Student: The target is the bacterial transcriptional antiterminator Rof: MKSDYVPIACLLHEQFEYAVLKRAWLELVWRDEMGLELHGKVRPTDVYTQAGAEYLQGVTESDERVKIRLDLIGEARWGDSGEAFEGWDRPACRKPDSQD

The starting binder is a nanobody, numbered sequentially along its chain: QVQLVESGGGLVQPGGSLRLSCAASGSISSTNVRGWYRQAPGKQRELVAHITSDGSTYYADSVKGRFTISRDNAKNTVYLQMNSLKPEDTAVYYCNEGQQQRRGSLIIIRFPTDSWGQGTQVTVSS

This is the structural model for those sequences.
């Protein structure tokens, strides 16, 4: 399970981090780890690494908490504009720890 | 029972376009979702796009910006407009019907894994 995580593109990761910073609502399509496809609006509250995988933590419009593995997100759009995230087909990268 | 018929495949040059149709007959529920999958030789079947009964759409990353899914409710038909076709799009394309279920403010979408029609062949070759 954890060993099958595939890091996402750097630009995608940055957009999720920016969404946390701006308290933005996102329209997401993702799969849970059981394979069910979920759609809905999520306001991200954190992006973090746990046990070799990266996660988006957030709340739904019905105030339910969700934890979403970043590599299982298939589509993300900004809730205010409807514009899709960029960078889906770019290679993965990791941000330097000391980058300001 | 819903019966689904795929059509519209063919041979086309790179950069070309095709429009696939998924016609449905029989009883149709407002909770049903229609989608397109494809399977290239030697590969697993993959989701291409789906559309909910209320018109919400989803696309695989590999086809975003090139493919458009739409529906004509009067004809019970879902279309896949495929533009800017690439050799990598060569596959048998299958239509299927799934279900959407509401859970809180989220929607769960589920398609069958073991119930597929004949499909329609799309070949992109120079």
């Amino acid at each position: 399970m954890k060993s099958d995580y595939v890091p996402i593109a750097c630009l995608l990761h940055e957009q999720f981090e920016y969404a946390v910073l701006k308290r933005a609502w996102l329209e997401l399509v993702w799969r849970d780890e059981m394979g069910l496809e979920l759609h809905g609006k999520v306001r991200p509250t954190d992006v973090y690494t746990q046990a070799g995988a990266e996660y988006l933590q957030g709340v739904t419009e019905s105030d339910e908490r969700v934890k979403i593995r970043l590599d299982l997100i298939g589509e993300a759009r900004w809730g205010d504009s409807g514009e899709a995230f960029e960078g889906w087909d770019r290679p993965a990268c990791r941000k330097p720890d000391s980058q300001d | 029972q819903v019966q689904l018929v795929e059509s519209g495949g063919g041979l086309v040059q790179p950069g070309g376009s095709l429009r696939l149709s998924c016609a449905a007959s029989g009883s149709i529920s407002s909770t049903n979702v229609r989608g397109w999958y494809r399977q290239a030789p030697g590969k697993q079947r993959e989701l291409v796009a789906h559309i909910t009964s209320d018109g919400s759409t989803y696309y695989a990353d590999s086809v975003k910006g090139r493919f458009t899914i739409s529906r004509d409710n009067a004809k019970n038909t879902v279309y896949l407009q495929m533009n800017s076709l690439k050799p990598e799009d060569t596959a048998v394309y299958y239509c299927n019907e799934g279900q959407q279920q509401r859970r809180g403010s989220l929607i769960i979408i589920r398609f069958p894994t073991d119930s597929w029609g004949q499909g329609t062949q799309v070949t992109v070759s120079s």

Tutor: All structures and effects on binding here are computed, not measured.

Student: What does Y58R/L106F do to the binder?

Tutor: Predicted affinity decreases. Y58 in CDR2 lies against target V29, G74 and E75, while L106 in CDR3 nestles against target W30, G40 and T60. Both hydrophobic contacts may be disturbed, but the variant has no reliable pose to show this.

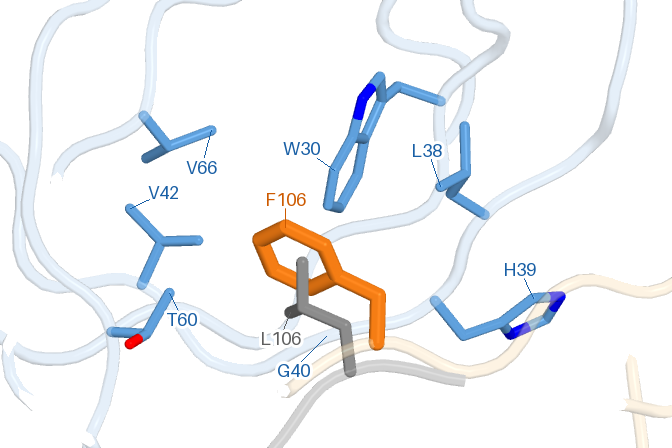
L106F near target W30, G40 and T60, with the old side chain gray, the new one orange and target residues blue. Each close-up shows one of several predicted models, with close polar atoms joined by dashes; the text follows the consensus of the predictions, so the two can differ.

Student: And N32S/R110K?

Tutor: Predicted binding is improved, making this the running best. Position 32 in CDR1 has no lasting contact either way. R110 only grazed target L36, whereas K110 rests against it, plausibly through its aliphatic stem. Binder I109 also gains packing against target E37.

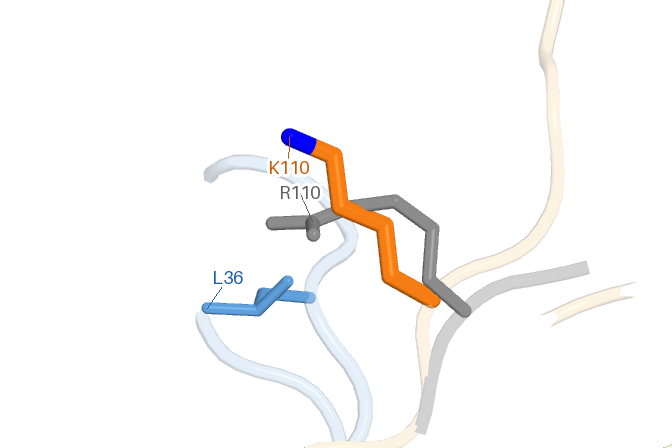
R110K beside target L36.

Student: What about L106H/I108S?

Tutor: Predicted affinity decreases sharply, with no trustworthy pose. I108 normally sits against target L36 and L38, so two nonpolar contact residues turn polar, probably a poor match for these hydrophobic patches.

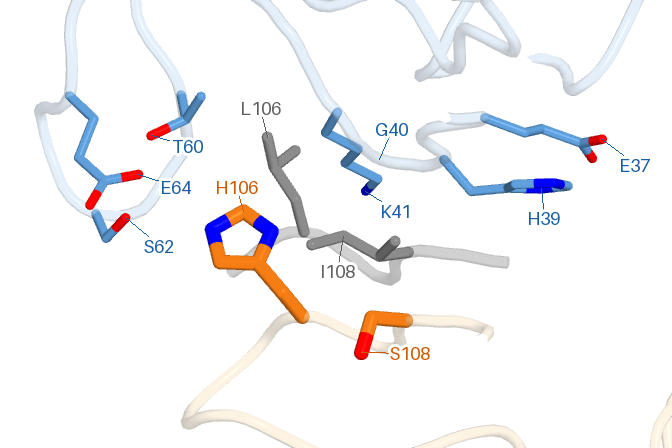
L106H/I108S laid onto the earlier pose, near target E37, H39, G40 and T60.

Student: How does L106V/I108M fare?

Tutor: It is predicted to impair binding greatly. V106 keeps target W30 and T60 but trades G40 for L38, and M108 retains target L36 and L38. Such similar contacts hardly explain the loss, though shape may matter as well as hydrophobicity.

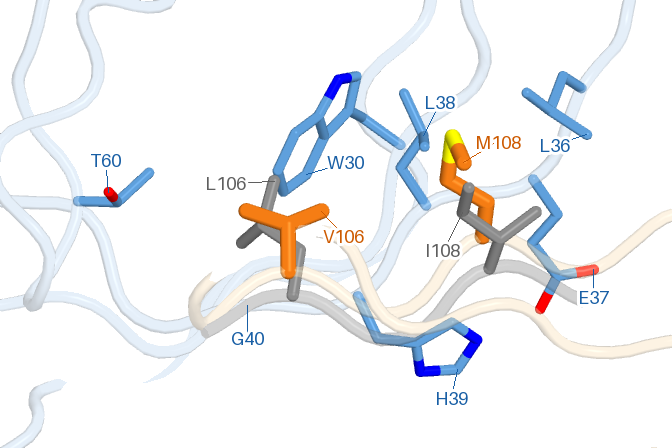
L106V/I108M with target W30, L36, L38 and T60.

Student: What happens with I108V/T113E?

Tutor: Predicted binding is essentially unchanged, so the running best stays. The smaller V108 still reaches target L36 and L38, and position 113 makes no stable contact. Elsewhere, gains and losses may cancel: binder Y58 gains a hydrogen bond to target E75, while binder H50 loses one to target E37.

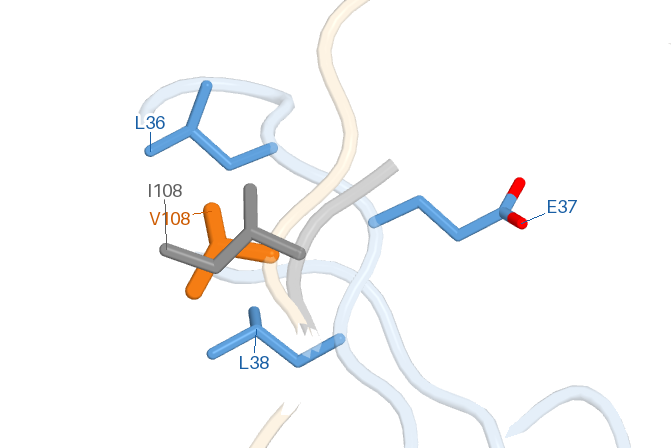
I108V beside target L36 and L38.

Student: And Y58D/I109V?

Tutor: Predicted affinity decreases. V109 preserves isoleucine's backbone hydrogen bond with target E37 and its packing on E37 and H39. D58, however, only brushes target V29 and loses E75. Replacing a broad ring with a short acid near a glutamate seems the likelier cause.

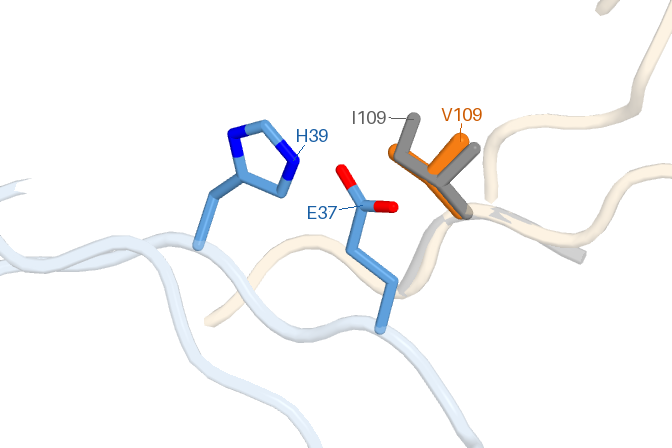
I109V with target E37 and H39.

Student: What does L106W/I109R give?

Tutor: A large decrease in predicted affinity, and no dependable pose. Tryptophan may crowd the leucine's site by target W30, and arginine puts a long, charged chain where isoleucine lay against a target strand.

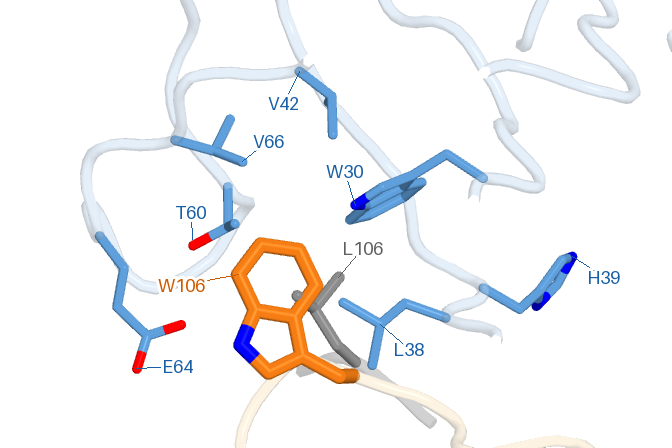
L106W near target W30, L38 and T60.

Student: How about H50F/K110V?

Tutor: Predicted binding is greatly reduced, and the pose is uncertain. Phenylalanine cannot make the hydrogen bond from H50 in CDR2 to target E37, and valine may be too short to replace lysine against target L36.

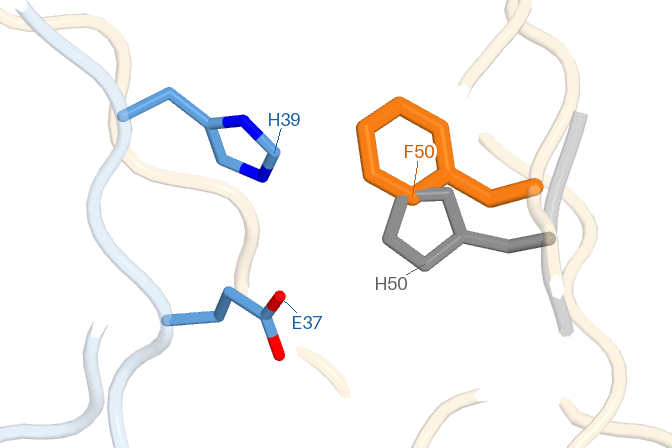
H50F near target E37 and H39.

Student: What about R103Y/L106F?

Tutor: This is predicted to impair binding severely, with no reliable pose. R103 only skimmed target L38 and E64, though its charge may complement that glutamate. L106F has now appeared in two losing variants, which makes it suspect without isolating it.

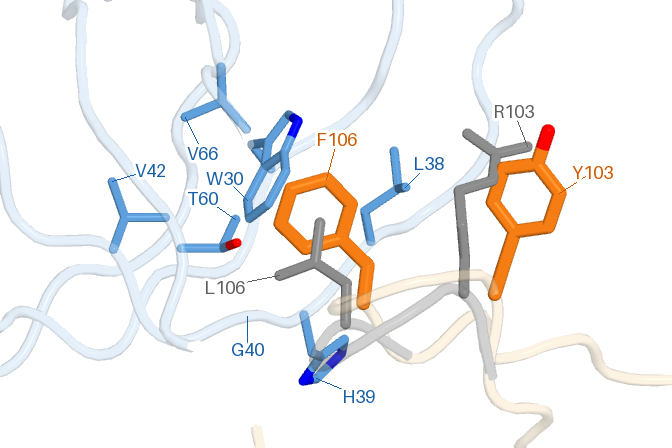
R103Y/L106F with target W30, L38, G40 and T60.

Student: And G104A/S105R?

Tutor: Predicted affinity decreases steeply, and no pose is convincing. G104 just touches target S62, while S105 hydrogen-bonds to the target's E61 backbone and to S62. This close fit against a loop probably suits small residues, and both mutations add bulk.

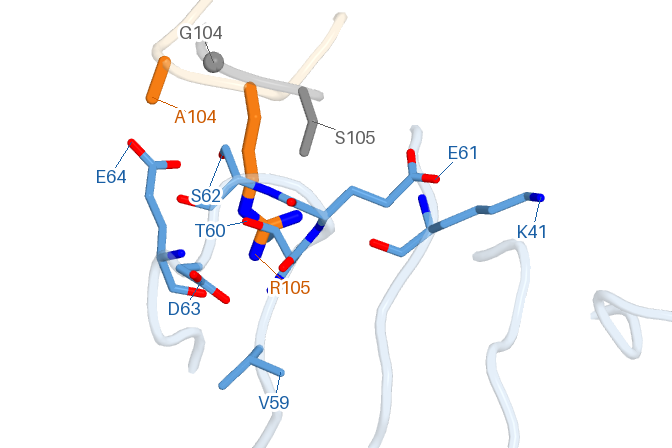
G104A/S105R laid onto the earlier pose, by target T60, E61 and S62.

Student: What comes of S105H/L106Q/I108F/I109R?

Tutor: Predicted binding is much reduced, and the nanobody docks differently. H105 loses the target loop, Q106 hydrogen-bonds to target R31, and F108 moves to target W30, R31 and L72 through G74. R109 still touches target E37, but the new contacts apparently cannot replace the original CDR3 fit.

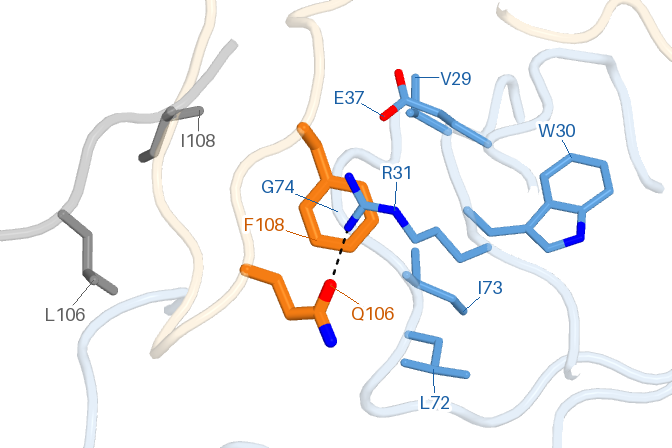
L106Q/I108F with the old binder laid onto the new pose, near target W30, R31 and L72.

Student: What about H50D/R103Y?

Tutor: A large decrease in predicted affinity follows, without a credible pose. Aspartate would face target E37 with a like charge where histidine offered a hydrogen bond, and tyrosine removes a positive charge near target E64. Either could contribute.

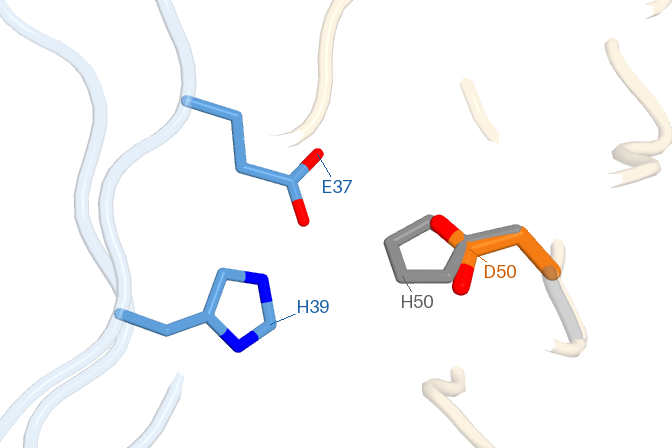
H50D laid onto the earlier pose, near target E37 and H39.

Student: And T52S/Q101W?

Tutor: Predicted affinity increases, and this becomes the running best. Position 52 stays out of contact. Q101 had no steady partner, whereas W101 lightly touches target L36, perhaps extending the hydrophobic cover. Binder R103 also forms a salt bridge with target E64, although I109 loses its packing on target E37.

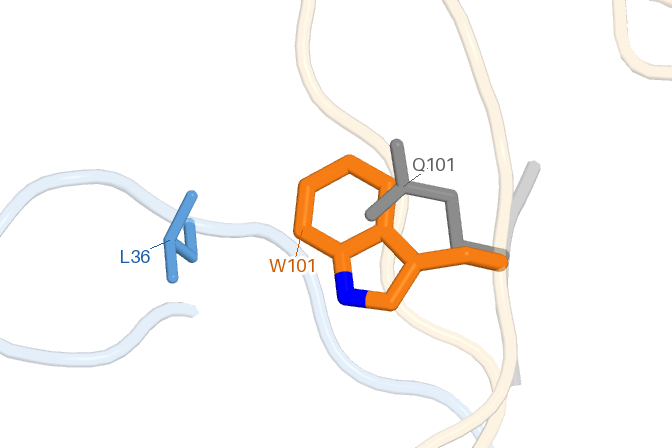
Q101W beside target L36.

Student: How does Y59T/F111W fare?

Tutor: It is predicted to improve binding and is carried forward. Neither old residue had a lasting contact. T59 grazes target E75, and W111 hydrogen-bonds to target E37, which phenylalanine, lacking a ring NH, cannot do. Binder framework Y37 now also bonds to target E37, and binder H50 to target H39. This richer polar network may explain the gain.

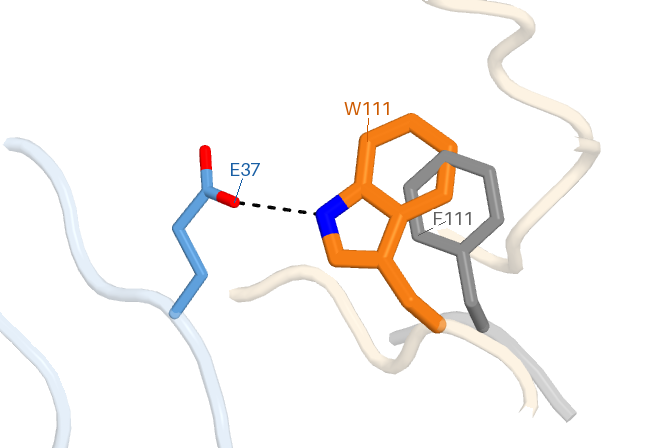
F111W with target E37.

Student: What about S53R/D54E/I107L/P112N?

Tutor: Predicted binding is improved, giving a new running best. Positions 53, 54 and 112 have no stable target contacts before or after, and L107 keeps isoleucine's backbone hydrogen bond with target H39. The contacts leave this gain unexplained.

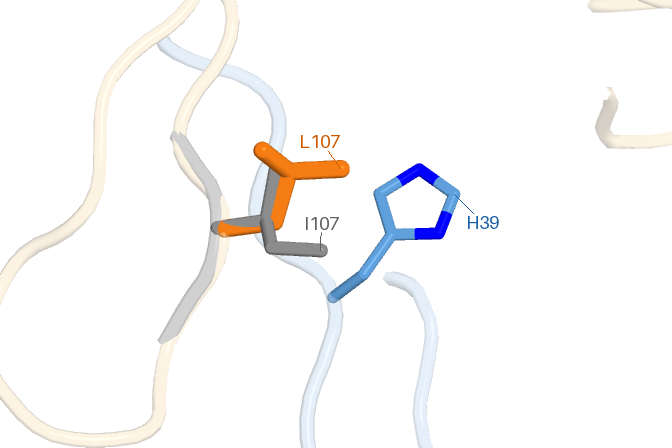
I107L beside target H39.

Student: And Y58G/S105G/L107K/I108L?

Tutor: Predicted affinity decreases greatly. K107 keeps the backbone bond and adds packing on target H39, and L108 retains target L36 and L38. But G58 loses target V29, H39 and E75, G105 loses the bonds to target E61 and S62, and binder H50 loses both its hydrogen bonds. Stripping the two side chains to glycine probably costs most.

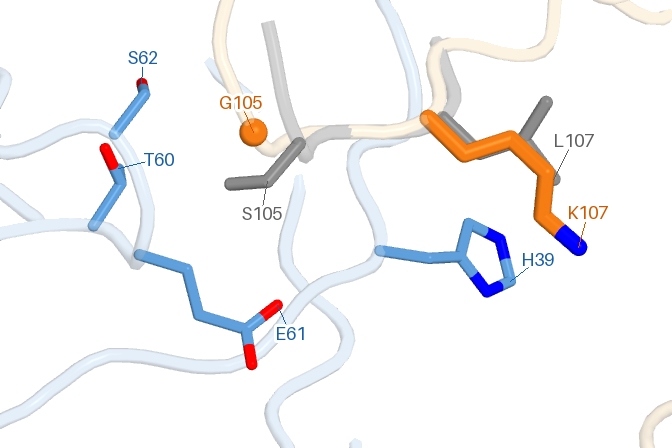
S105G/L107K with target H39, E61 and S62.

Student: What does H50N/I109K do?

Tutor: It is predicted to impair binding heavily. K109 keeps its backbone bond and packing with target E37 and adds H39. N50 scarcely reaches target E37, where histidine bonded to both E37 and H39, suggesting that polarity without the right reach is insufficient.

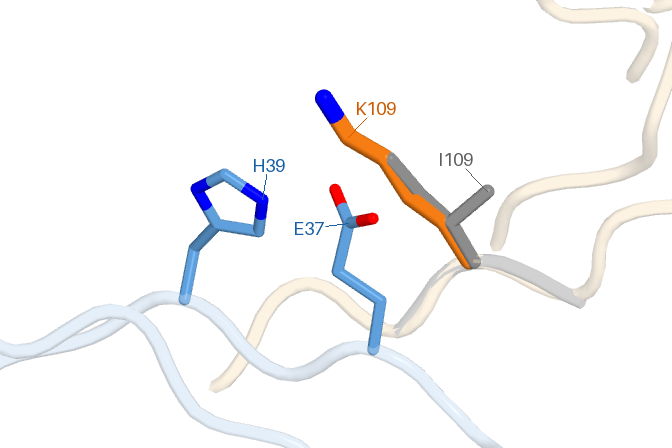
I109K with target E37 and H39.

Student: And Y58S/W111H?

Tutor: Predicted binding is greatly reduced. H111 still hydrogen-bonds to target E37, but S58 keeps none of tyrosine's contacts. Binder D61 also loses its salt bridge with target R77, and H50 its bond to target H39. The missing tyrosine ring is the likelier cause, though it is not isolated.

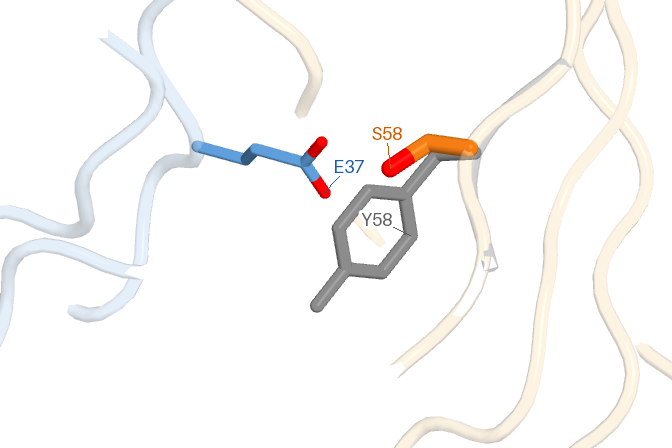
Y58S with the old binder laid onto the new pose, and target E37 drawn.

Student: Which design is best overall?

Tutor: The one combining N32S/R110K, T52S/Q101W, Y59T/F111W and S53R/D54E/I107L/P112N. Its predicted binding is greatly improved over the start, with a confidently modelled interface.

Its sequence is: QVQLVESGGGLVQPGGSLRLSCAASGSISSTSVRGWYRQAPGKQRELVAHISREGSTYTADSVKGRFTISRDNAKNTVYLQMNSLKPEDTAVYYCNEGQQWRRGSLLIIKWNTDSWGQGTQVTVSS

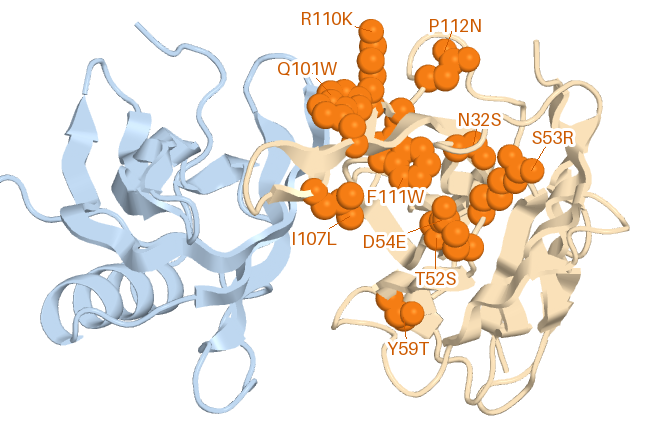
The final complex, with the target pale blue, the binder pale orange and side chains differing from the start as orange spheres.

Student: So what does this target want from a binder?

Tutor: The predictions favor a CDR3 whose backbone, at 107 and 109, pairs with the target strand at H39 and E37. Around it, they favor a small polar S105 for the target's E61–S62 loop, leucine at 106 against target W30, G40 and T60, and isoleucine or valine at 108 against target L36 and L38. Binder W101 and K110 add cover over target L36, and R103 offers a positive charge to target E64.

Target E37 suits hydrogen-bond donors, here binder Y37, H50 and W111. Binder Y58 supplies both a ring and a hydroxyl for target V29, H39 and E75, and framework D61 pairs with target R77.

Mutations always came in groups, so individual blame is tentative, but every variant replacing H50, Y58, S105, L106 or I109 loses predicted affinity. The predictions favor keeping those residues, avoiding bulk at 105, polarity at 106 and 108, and acids facing the target's glutamates, and seeking new contacts around the edge of that core.